# Editing a minibinder against a DUF892 family protein

The surface this binder covers is mostly helical and has two neighbouring parts. One comes from early in the target's chain and mixes exposed phenylalanines with polar and basic side chains. The other comes from later helices and is rich in valine and alanine. The target is a DUF892 family protein from Pseudomonadota, possibly a single domain of it, and the binder has 63 residues.

Target sequence: MEMTMQLSRTVKGQEEIFNLGHTLRPKYRQLLFCIGNGISFGELCSKHPKCVEIESMVNELLQTGFIQSLRNMTSAEPDTSAASAPATAAIAAPAQVAGSLDDAQAYAMEFIATLVGTKSPAYKQMSAVQDIAGFKALLPMCRKVIAAVASPHQAAEMETGALQRLGA

Starting binder: NPSDRAQNAINRPFIGELDDVMELFRRRAAADSSEVVTEVLRMHIAGMQKLRDDIAEEIRRRQ

Modelled complex:
Amino acid sequence: MEMTMQLSRTVKGQEEIFNLGHTLRPKYRQLLFCIGNGISFGELCSKHPKCVEIESMVNELLQTGFIQSLRNMTSAEPDTSAASAPATAAIAAPAQVAGSLDDAQAYAMEFIATLVGTKSPAYKQMSAVQDIAGFKALLPMCRKVIAAVASPHQAAEMETGALQRLGA
Amino acid sequence: NPSDRAQNAINRPFIGELDDVMELFRRRAAADSSEVVTEVLRMHIAGMQKLRDDIAEEIRRRQ
């Protein structure tokens, strides 16, 4: 396992700790908590120098979907940076504005699901947004939630990316 | 048992770390006026409390 491999909890991992999933034994949940929202494998090892099975535990968490590598270590040619739109469903309000809202909303929901959890009131309210005015009114609260339980940097990243997708 | 002592040497500081984060989140919840922010913080504290309780049981079992 590469020491520079970046690790973070998935939605499943977040829910295991904070939404009372509790299917993992305590030592795995402990490691899952320590991985958090981003850490290199090398840094994780340095914080647990006496854990000789750490590589096998991390591999198990990867295989069972509780954590993910933020950077697939492919040496393949860079993906065509043609933005294949993620699945888009333009059933909302008319015009291209509805499509931009769908993209911004999906982006914000993914951040909230990963950093806060899908059972949180922030996720539920963001998922219920129906127009741009409602989205813009809610976004500061979602930013504040992410800052409170994750970090101000990640909250700003979510907000900036959501507004870019909206066109603001 | 040496293996048990080694594991508890990891687990005891980890409980301290959890207690510190839970206290920080409790202070944030007490200072915030948003019910949404406060509820999310309480949900996170509950998850950390459960993990803390399970690790504390592991410490007792290995003594």
């Amino acid at each position: 396992m590469e020491m520079t491999m970046q690790l973070s909890r998935t939605v499943k991992g977040q829910e295991e700790i904070f939404n009372l999933g509790h299917t993992l034994r305590p030592k795995y949940r402990q490691l899952l908590f320590c991985i958090g929202n981003g850490i290199s494998f090398g840094e994780l090892c340095s914080k647990h120098p006496k854990c000789v099975e750490i590589e096998s535990m991390v591999n198990e968490l990867l295989q069972t979907g509780f954590i993910q590598s933020l950077r697939n270590m492919t040496s393949a040619e860079p993906d065509t940076s043609a933005a294949s739109a993620p699945a888009t469903a333009a059933i909302a309000a008319p015009a291209q504005v509805a499509g931009s809202l769908d993209d911004a909303q999906a982006y914000a929901m993914e951040f909230i699901a990963t950093l806060v959890g899908t059972k949180s009131p922030a996720y539920k309210q963001m998922s219920a947004v129906q127009d741009i005015a409602g989205f813009k009114a809610l976004l500061p609260m979602c930013r504040k939630v992410i800052a409170a339980v994750a970090s101000p940097h990640q909250a700003a990243e979510m907000e900036t990316g959501a507004l870019q997708r909206l066109g603001a | 048992n040496p293996s048990d002592r080694a594991q508890n040497a990891i687990n005891r500081p980890f409980i301290g770390e959890l207690d510190d984060v839970m206290e920080l989140f409790r202070r944030r919840a007490a200072a915030d006026s948003s019910e949404v922010v406060t509820e999310v913080l309480r949900m996170h504290i509950a998850g950390m409390q459960k993990l803390r309780d399970d690790i504390a049981e592991e410490i007792r079992r290995r003594q």

All structures and effects on binding described here are computational predictions, not laboratory measurements.

The binder lays two helices and their connecting loop across the target. Each variant is made from and compared with the template, meaning the best design so far, which at first is the starting binder. Edited positions always belong to the binder.

## 1. V36A+M48A+L51E

All three positions are in helix 2. V36 touches target P121, A122 and M141, M48 rests on target F33, and L51 lies against target R29, Q30 and F33.

The variant ranks far lower, with no reliable placement on the target. Two nonpolar side chains shrink and a third becomes charged, which probably weakens both parts of the interface, though the effects cannot be separated.

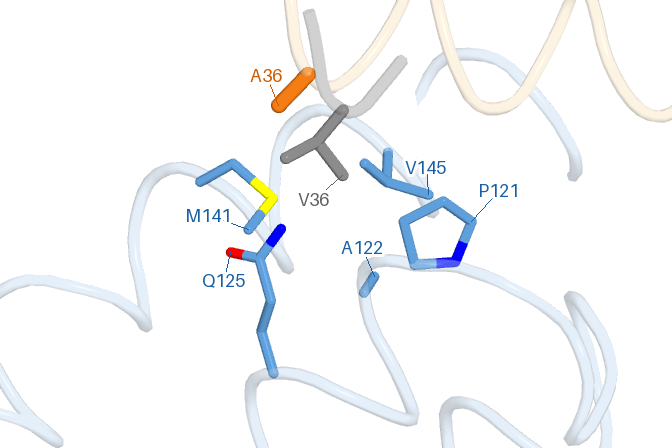
V36A beside target P121, A122 and M141, with the old side chain gray, the new one orange and target residues blue. Here and below, any dashes link polar atoms that lie close in one sampled model; a bond that most other predictions lack is treated as absent in the text.

## 2. V36F+M43D+M48I

V36 sits against target P121, A122 and M141. Further along helix 2, M43 covers target K119 and S120, and M48 meets target F33.

Predicted affinity is much lower, and the binding mode is uncertain. Phenylalanine may crowd the valine's space, aspartate offers little packing surface, and isoleucine has less reach than methionine. Any of these could be responsible.

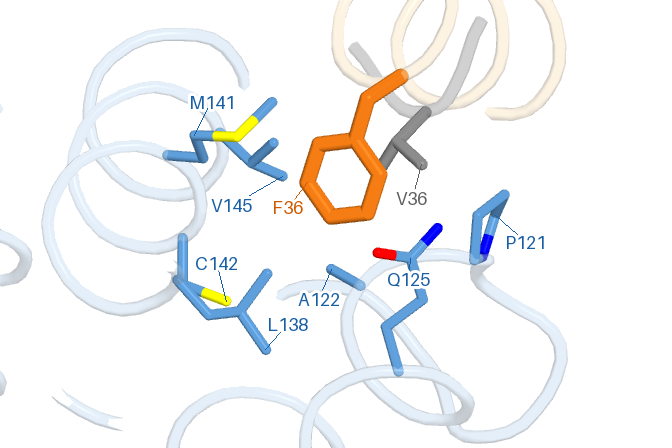
V36F with target P121, A122, M141 and V145.

## 3. S34V+L41A+M48Y

Loop residue S34 only grazes target M141. L41, in helix 2, contacts target A148 and V149, while M48 contacts target F33.

By the model, this variant is far less likely to bind, and it has no dependable pose. Alanine could leave a gap and tyrosine could be too bulky, but neither edit is tested alone.

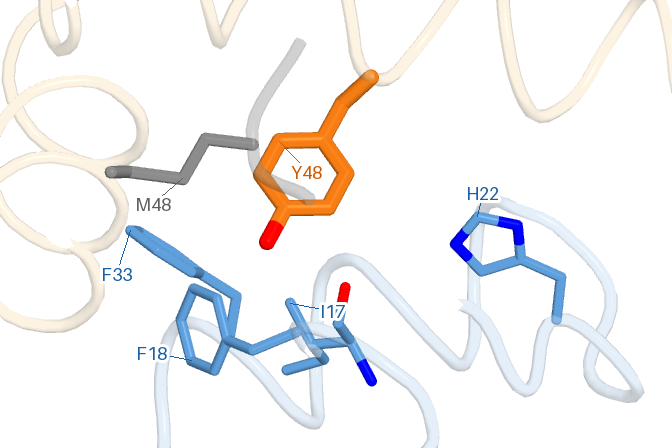
M48Y overlaid on the template's pose, near target I17, F18, H22 and F33.

## 4. M48E

This edit replaces only the methionine that lies on the ring of target F33.

It ranks far below the template, and the model cannot place it with confidence. Burying a carboxylate against an aromatic ring costs water contacts without supplying a charge partner, so this position probably needs a nonpolar side chain.

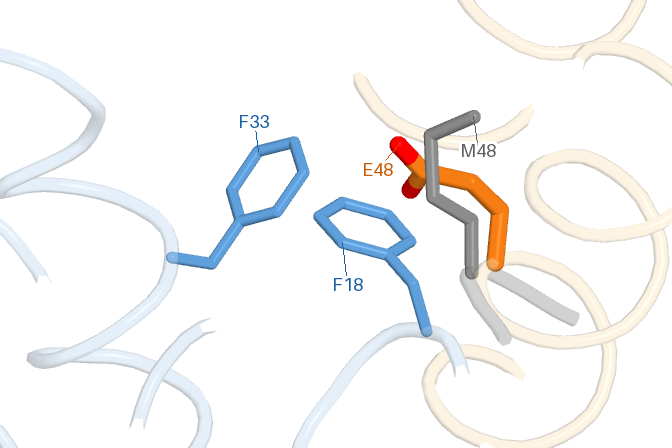
M48E overlaid on the template's pose, with target F18 and F33.

## 5. L51F

L51 nestles among target R29, Q30 and F33. Phenylalanine keeps the position nonpolar but enlarges it.

Predicted affinity is lower. F51 touches the same three residues, but binder D54 and E58 lose their packing against target P26. Binder H44 trades its hydrogen bond to target Q14 for one to the backbone of target V116, and binder K50 gains target L20. The ring may nudge helix 2 out of its earlier fit.

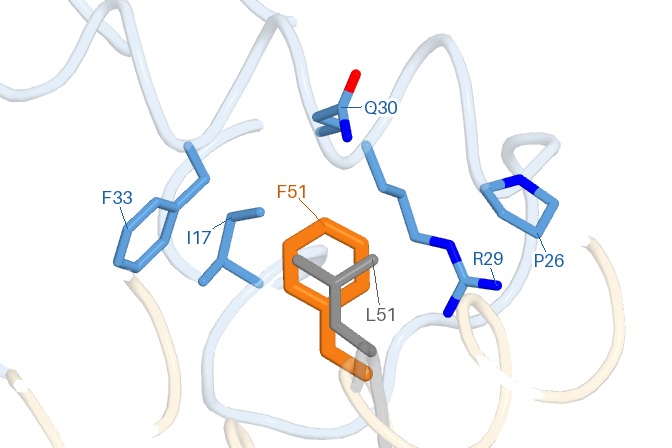
L51F among target P26, R29, Q30 and F33.

## 6. F14L+R28K+L41F

In helix 1, F14 covers target Q30, F33 and C34, and R28 donates a hydrogen bond to the backbone of target A148. L41 touches target A148 and V149.

The ranking falls steeply and no trustworthy complex emerges. Each edit keeps its side chain's broad chemical class, which suggests that shape matters at one or more of these positions.

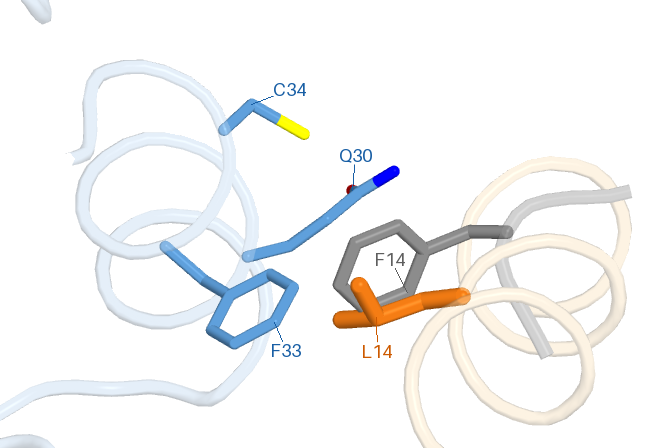
F14L against target Q30, F33 and C34.

## 7. R28V

R28 reaches from helix 1 to the backbone of target A148. Here it becomes a short, branched hydrocarbon.

The variant is much less likely to bind, by the model, and its position on the target is unresolved. A valine side chain cannot donate a hydrogen bond, so losing that link is a plausible cause.

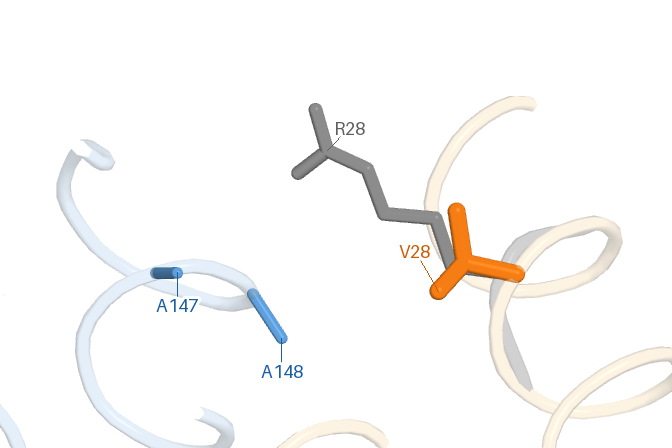
R28V overlaid on the template's pose, beside target A147 and A148.

## 8. E39N

E39, early in helix 2, leans on target P121 and forms no salt bridge with the target.

Predicted affinity is far lower, with no well-defined pose. Asparagine has less nonpolar surface to lay against a proline ring, which may contribute. This one contact does not readily explain so large a drop.

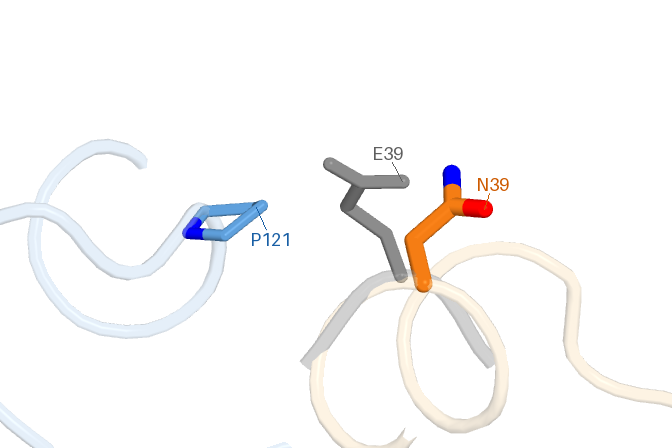
E39N next to target P121.

## 9. R28W

The arginine that bonds to the backbone of target A148 now becomes tryptophan.

This variant ranks much lower and lacks a credible docking arrangement. Tryptophan has a donor, but it is fixed in a bulky ring. Taken with R28V, the result suggests a need for a donor on a long, flexible side chain.

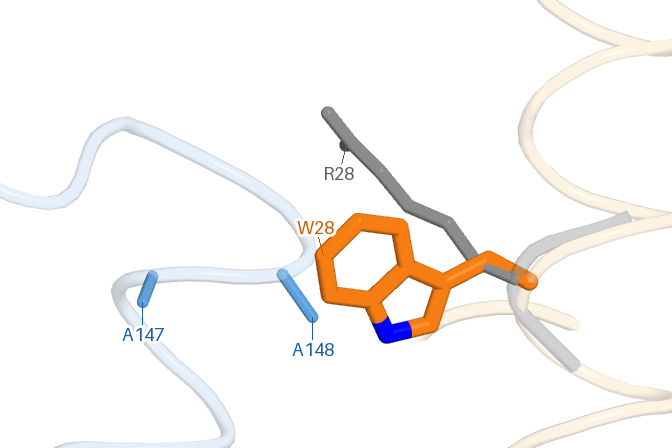
R28W overlaid on the template's pose, beside target A147 and A148.

## 10. D54H

D54, late in helix 2, touches target P26 and R29 and forms a salt bridge with that arginine.

By the model, the variant is less likely to bind. H54 contacts target H22 instead, and the salt bridge is gone. Binder I10 picks up target P26 and K27, binder F14 swaps target C34 for R29, and binder H44 and K50 lose their links to target Q14 and H22, respectively. The charge pair probably helps hold the binder in register.

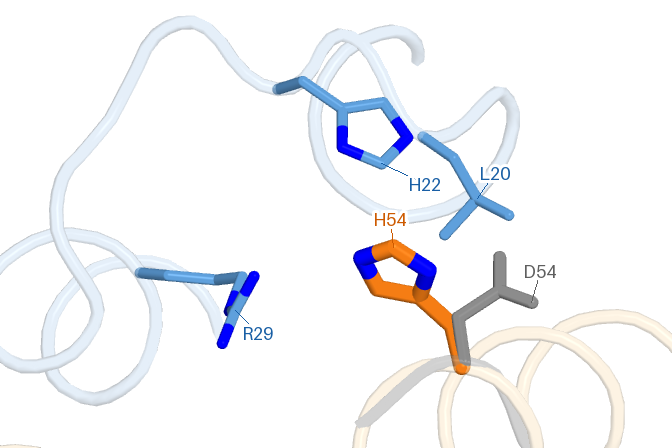
D54H with target L20, H22 and R29, the old binder superimposed on the new pose.

## 11. F14H+V36T+L41A

F14 lies over target Q30, F33 and C34. V36 meets target P121, A122 and M141, and L41 meets target A148 and V149.

Predicted affinity drops sharply, and the pose is unreliable. Two side chains become more polar and one shrinks, so a loss of hydrophobic packing is likely, with no way to say which edit matters most.

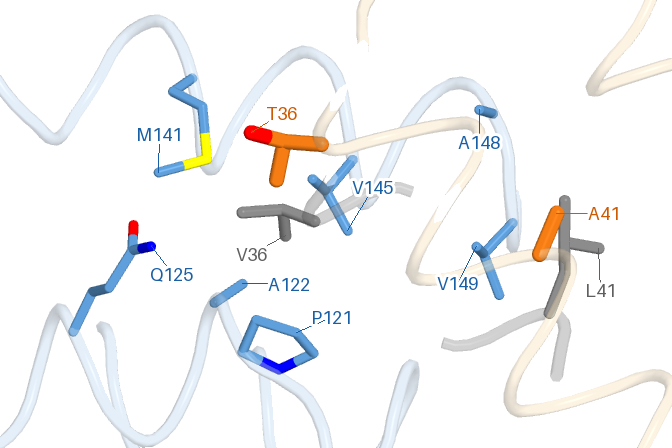
V36T and L41A with target P121, A122, M141, A148 and V149.

## 12. F25Y

F25, in helix 1, rests on target V149. Tyrosine adds a hydroxyl to the same ring.

The variant ranks higher and becomes the template. Y25 keeps the packing and adds a hydrogen bond to the backbone of target V149, the likely source of the gain. Binder H44 shifts its hydrogen bond from target Q14 to the backbone of V116 and stops packing on that valine, while binder E58 leaves target P26.

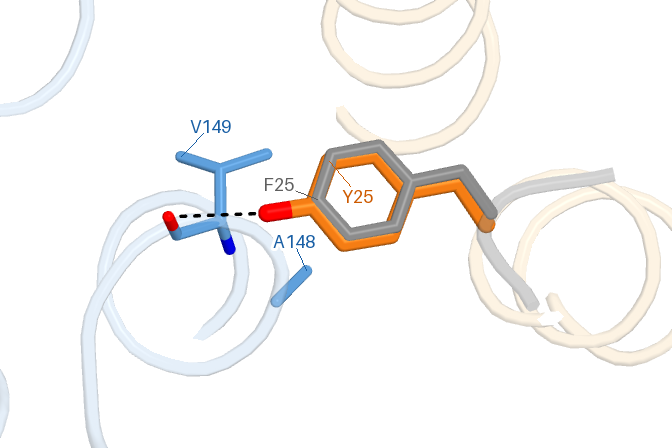
F25Y beside target A148 and V149.

## 13. L18F+E39F+H44V

L18, in helix 1, touches target F33, and E39 touches target P121. H44, midway along helix 2, contacts target F18 and V149 and bonds to the backbone of target V116.

Against the Y25 template, the variant is far less likely to bind, by the model, and finds no convincing pose. Valine removes a polar link and the new rings may crowd their neighbours, but the cause is not isolated.

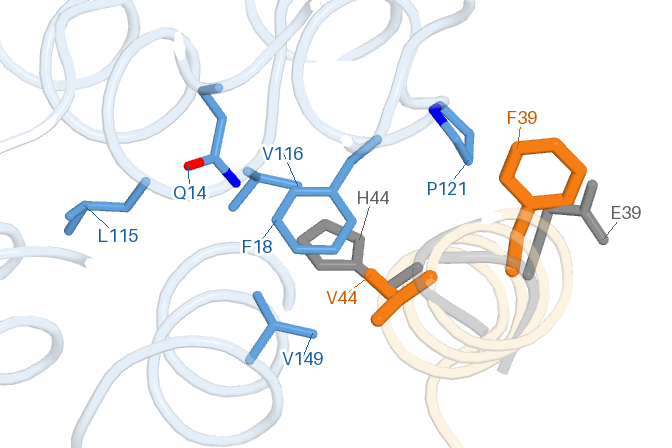
H44V and E39F overlaid on the template's pose, with target Q14, F18, V116, P121 and V149.

## 14. R28M+L41I+L51K

R28 bonds to the backbone of target A148, L41 contacts target A148 and V149, and L51 sits among target R29, Q30 and F33.

The combination ranks far lower, and its placement is in doubt. Methionine lacks a side-chain donor, isoleucine changes the branching, and lysine could bring positive charge close to target R29. All three may contribute.

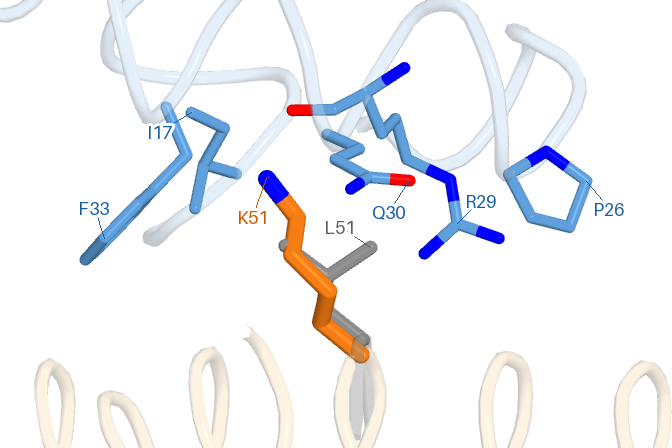
L51K overlaid on the template's pose, near target R29, Q30 and F33.

## 15. I10Y+G16K+D32E

In helix 1, I10 only brushes target Q30 and K50, and G16 has no consistent target contact. Loop residue D32 forms a salt bridge with target K144.

Predicted affinity is higher, so all three edits join F25Y in the template. Y10 packs against target H48 and P49 and hydrogen-bonds to that histidine. E32 keeps the salt bridge, and K16 makes no lasting target contact. Binder N11 gains a hydrogen bond to target Q30, while binder H44 moves its bond back to target Q14 and again packs on V116.

The wider footprint may explain the gain. Lysine also suits a helix better than glycine, however, so no single edit can take the credit.

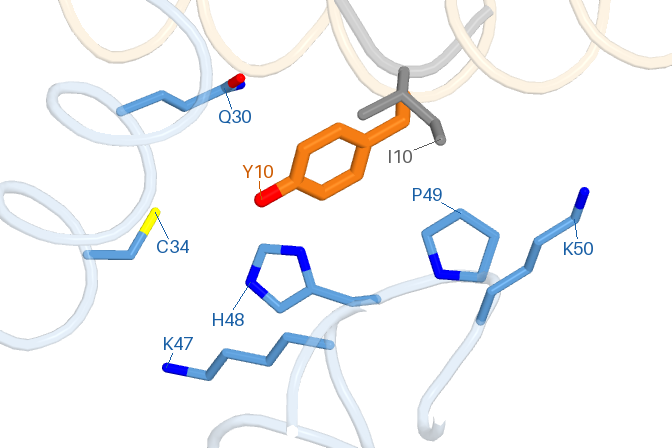
I10Y with target Q30, H48, P49 and K50.

## 16. Y10E+R28K+L51W

Y10 engages target H48 and P49, R28 bonds to the backbone of target A148, and L51 contacts target R29, Q30 and F33.

The variant ranks far below the template. E10 forms a salt bridge with target K27 in place of the tyrosine's contacts, K28 keeps the backbone bond, and W51 touches target I17, R29 and F33. Binder E17 and V21 now meet target F33, while binder K50 and D54 lose packing on target H22 and P26, respectively. Binder H44 again switches its bond from target Q14 to V116.

The changes around position 51 resemble those with L51F, hinting at crowding, though losing Y10 may matter as much.

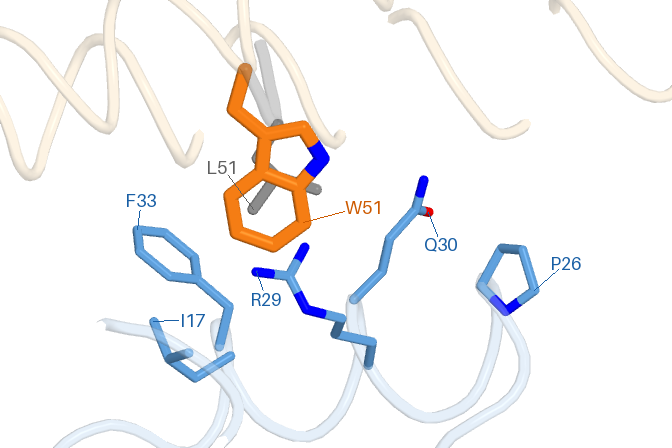
L51W among target I17, R29, Q30 and F33.

## 17. F14E+V36A+E39A

F14 covers target Q30, F33 and C34. V36 contacts target P121, A122 and M141, and E39 shares that proline.

By the model, binding is much less likely, and no clear pose remains. A charge replaces an aromatic ring and two side chains shrink, probably stripping packing from both parts of the site together.

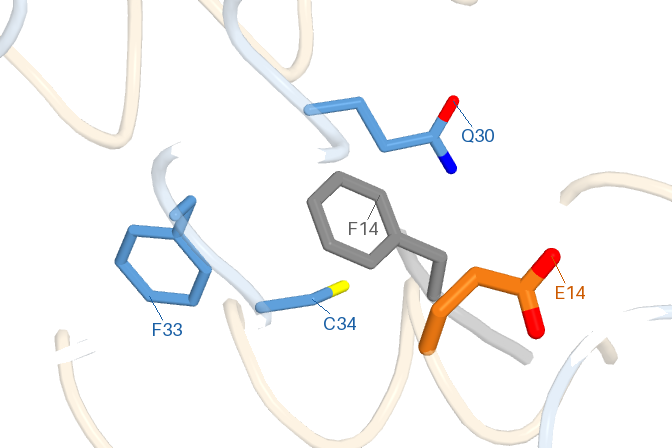
F14E overlaid on the template's pose, with target Q30, F33 and C34.

## 18. E39V

The glutamate lying against target P121 becomes valine.

Predicted affinity is about the same, and the template keeps E39. V39 still touches the proline, so the negative charge appears dispensable. Nonpolar contact may be what valine preserves and asparagine does not, although those edits were made on different templates.

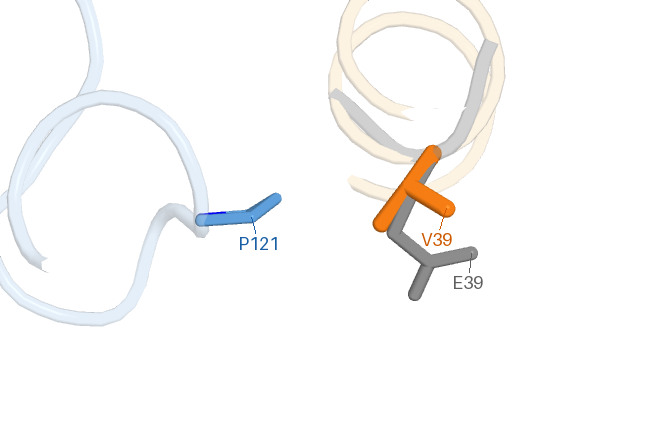
E39V next to target P121.

## The final design

The best design is the template from variant 15, carrying I10Y+G16K+F25Y+D32E. It ranks far higher than the starting binder, and the model is confident of its interface.

Final binder: NPSDRAQNAYNRPFIKELDDVMELYRRRAAAESSEVVTEVLRMHIAGMQKLRDDIAEEIRRRQ

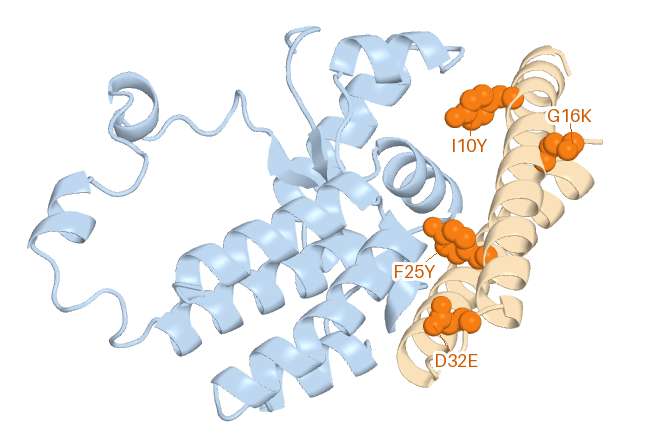
The final complex, with the target pale blue, the binder pale orange and side chains that differ from the start as orange spheres.

## What this target wants

The predictions favor close nonpolar packing on two patches. Binder F14, L18, M48 and L51 surround target F33. Binder V36, V37, V40 and L41 cover the patch that includes target P121, V145, A148 and V149. Single edits argue against an acid at binder position 48 and an aromatic ring at 51. Support for the other residues rests on contacts or combined edits.

Around this core, the predictions favor well-placed polar groups on the binder: tyrosine at 25 and arginine at 28 for the target backbone at V149 and A148, and aspartate at 54 for target R29. The best design also has an acid at 32 facing target K144 and H44 bonding to target Q14. Its Y10 reaches target H48 and P49, though that benefit is seen only alongside G16K+D32E.

Binder position 39 accepts glutamate or valine, but asparagine is disfavored. The other changes to avoid, by these predictions, are valine or tryptophan at 28, histidine at 54, and edits that shrink or add charge to several core side chains at once.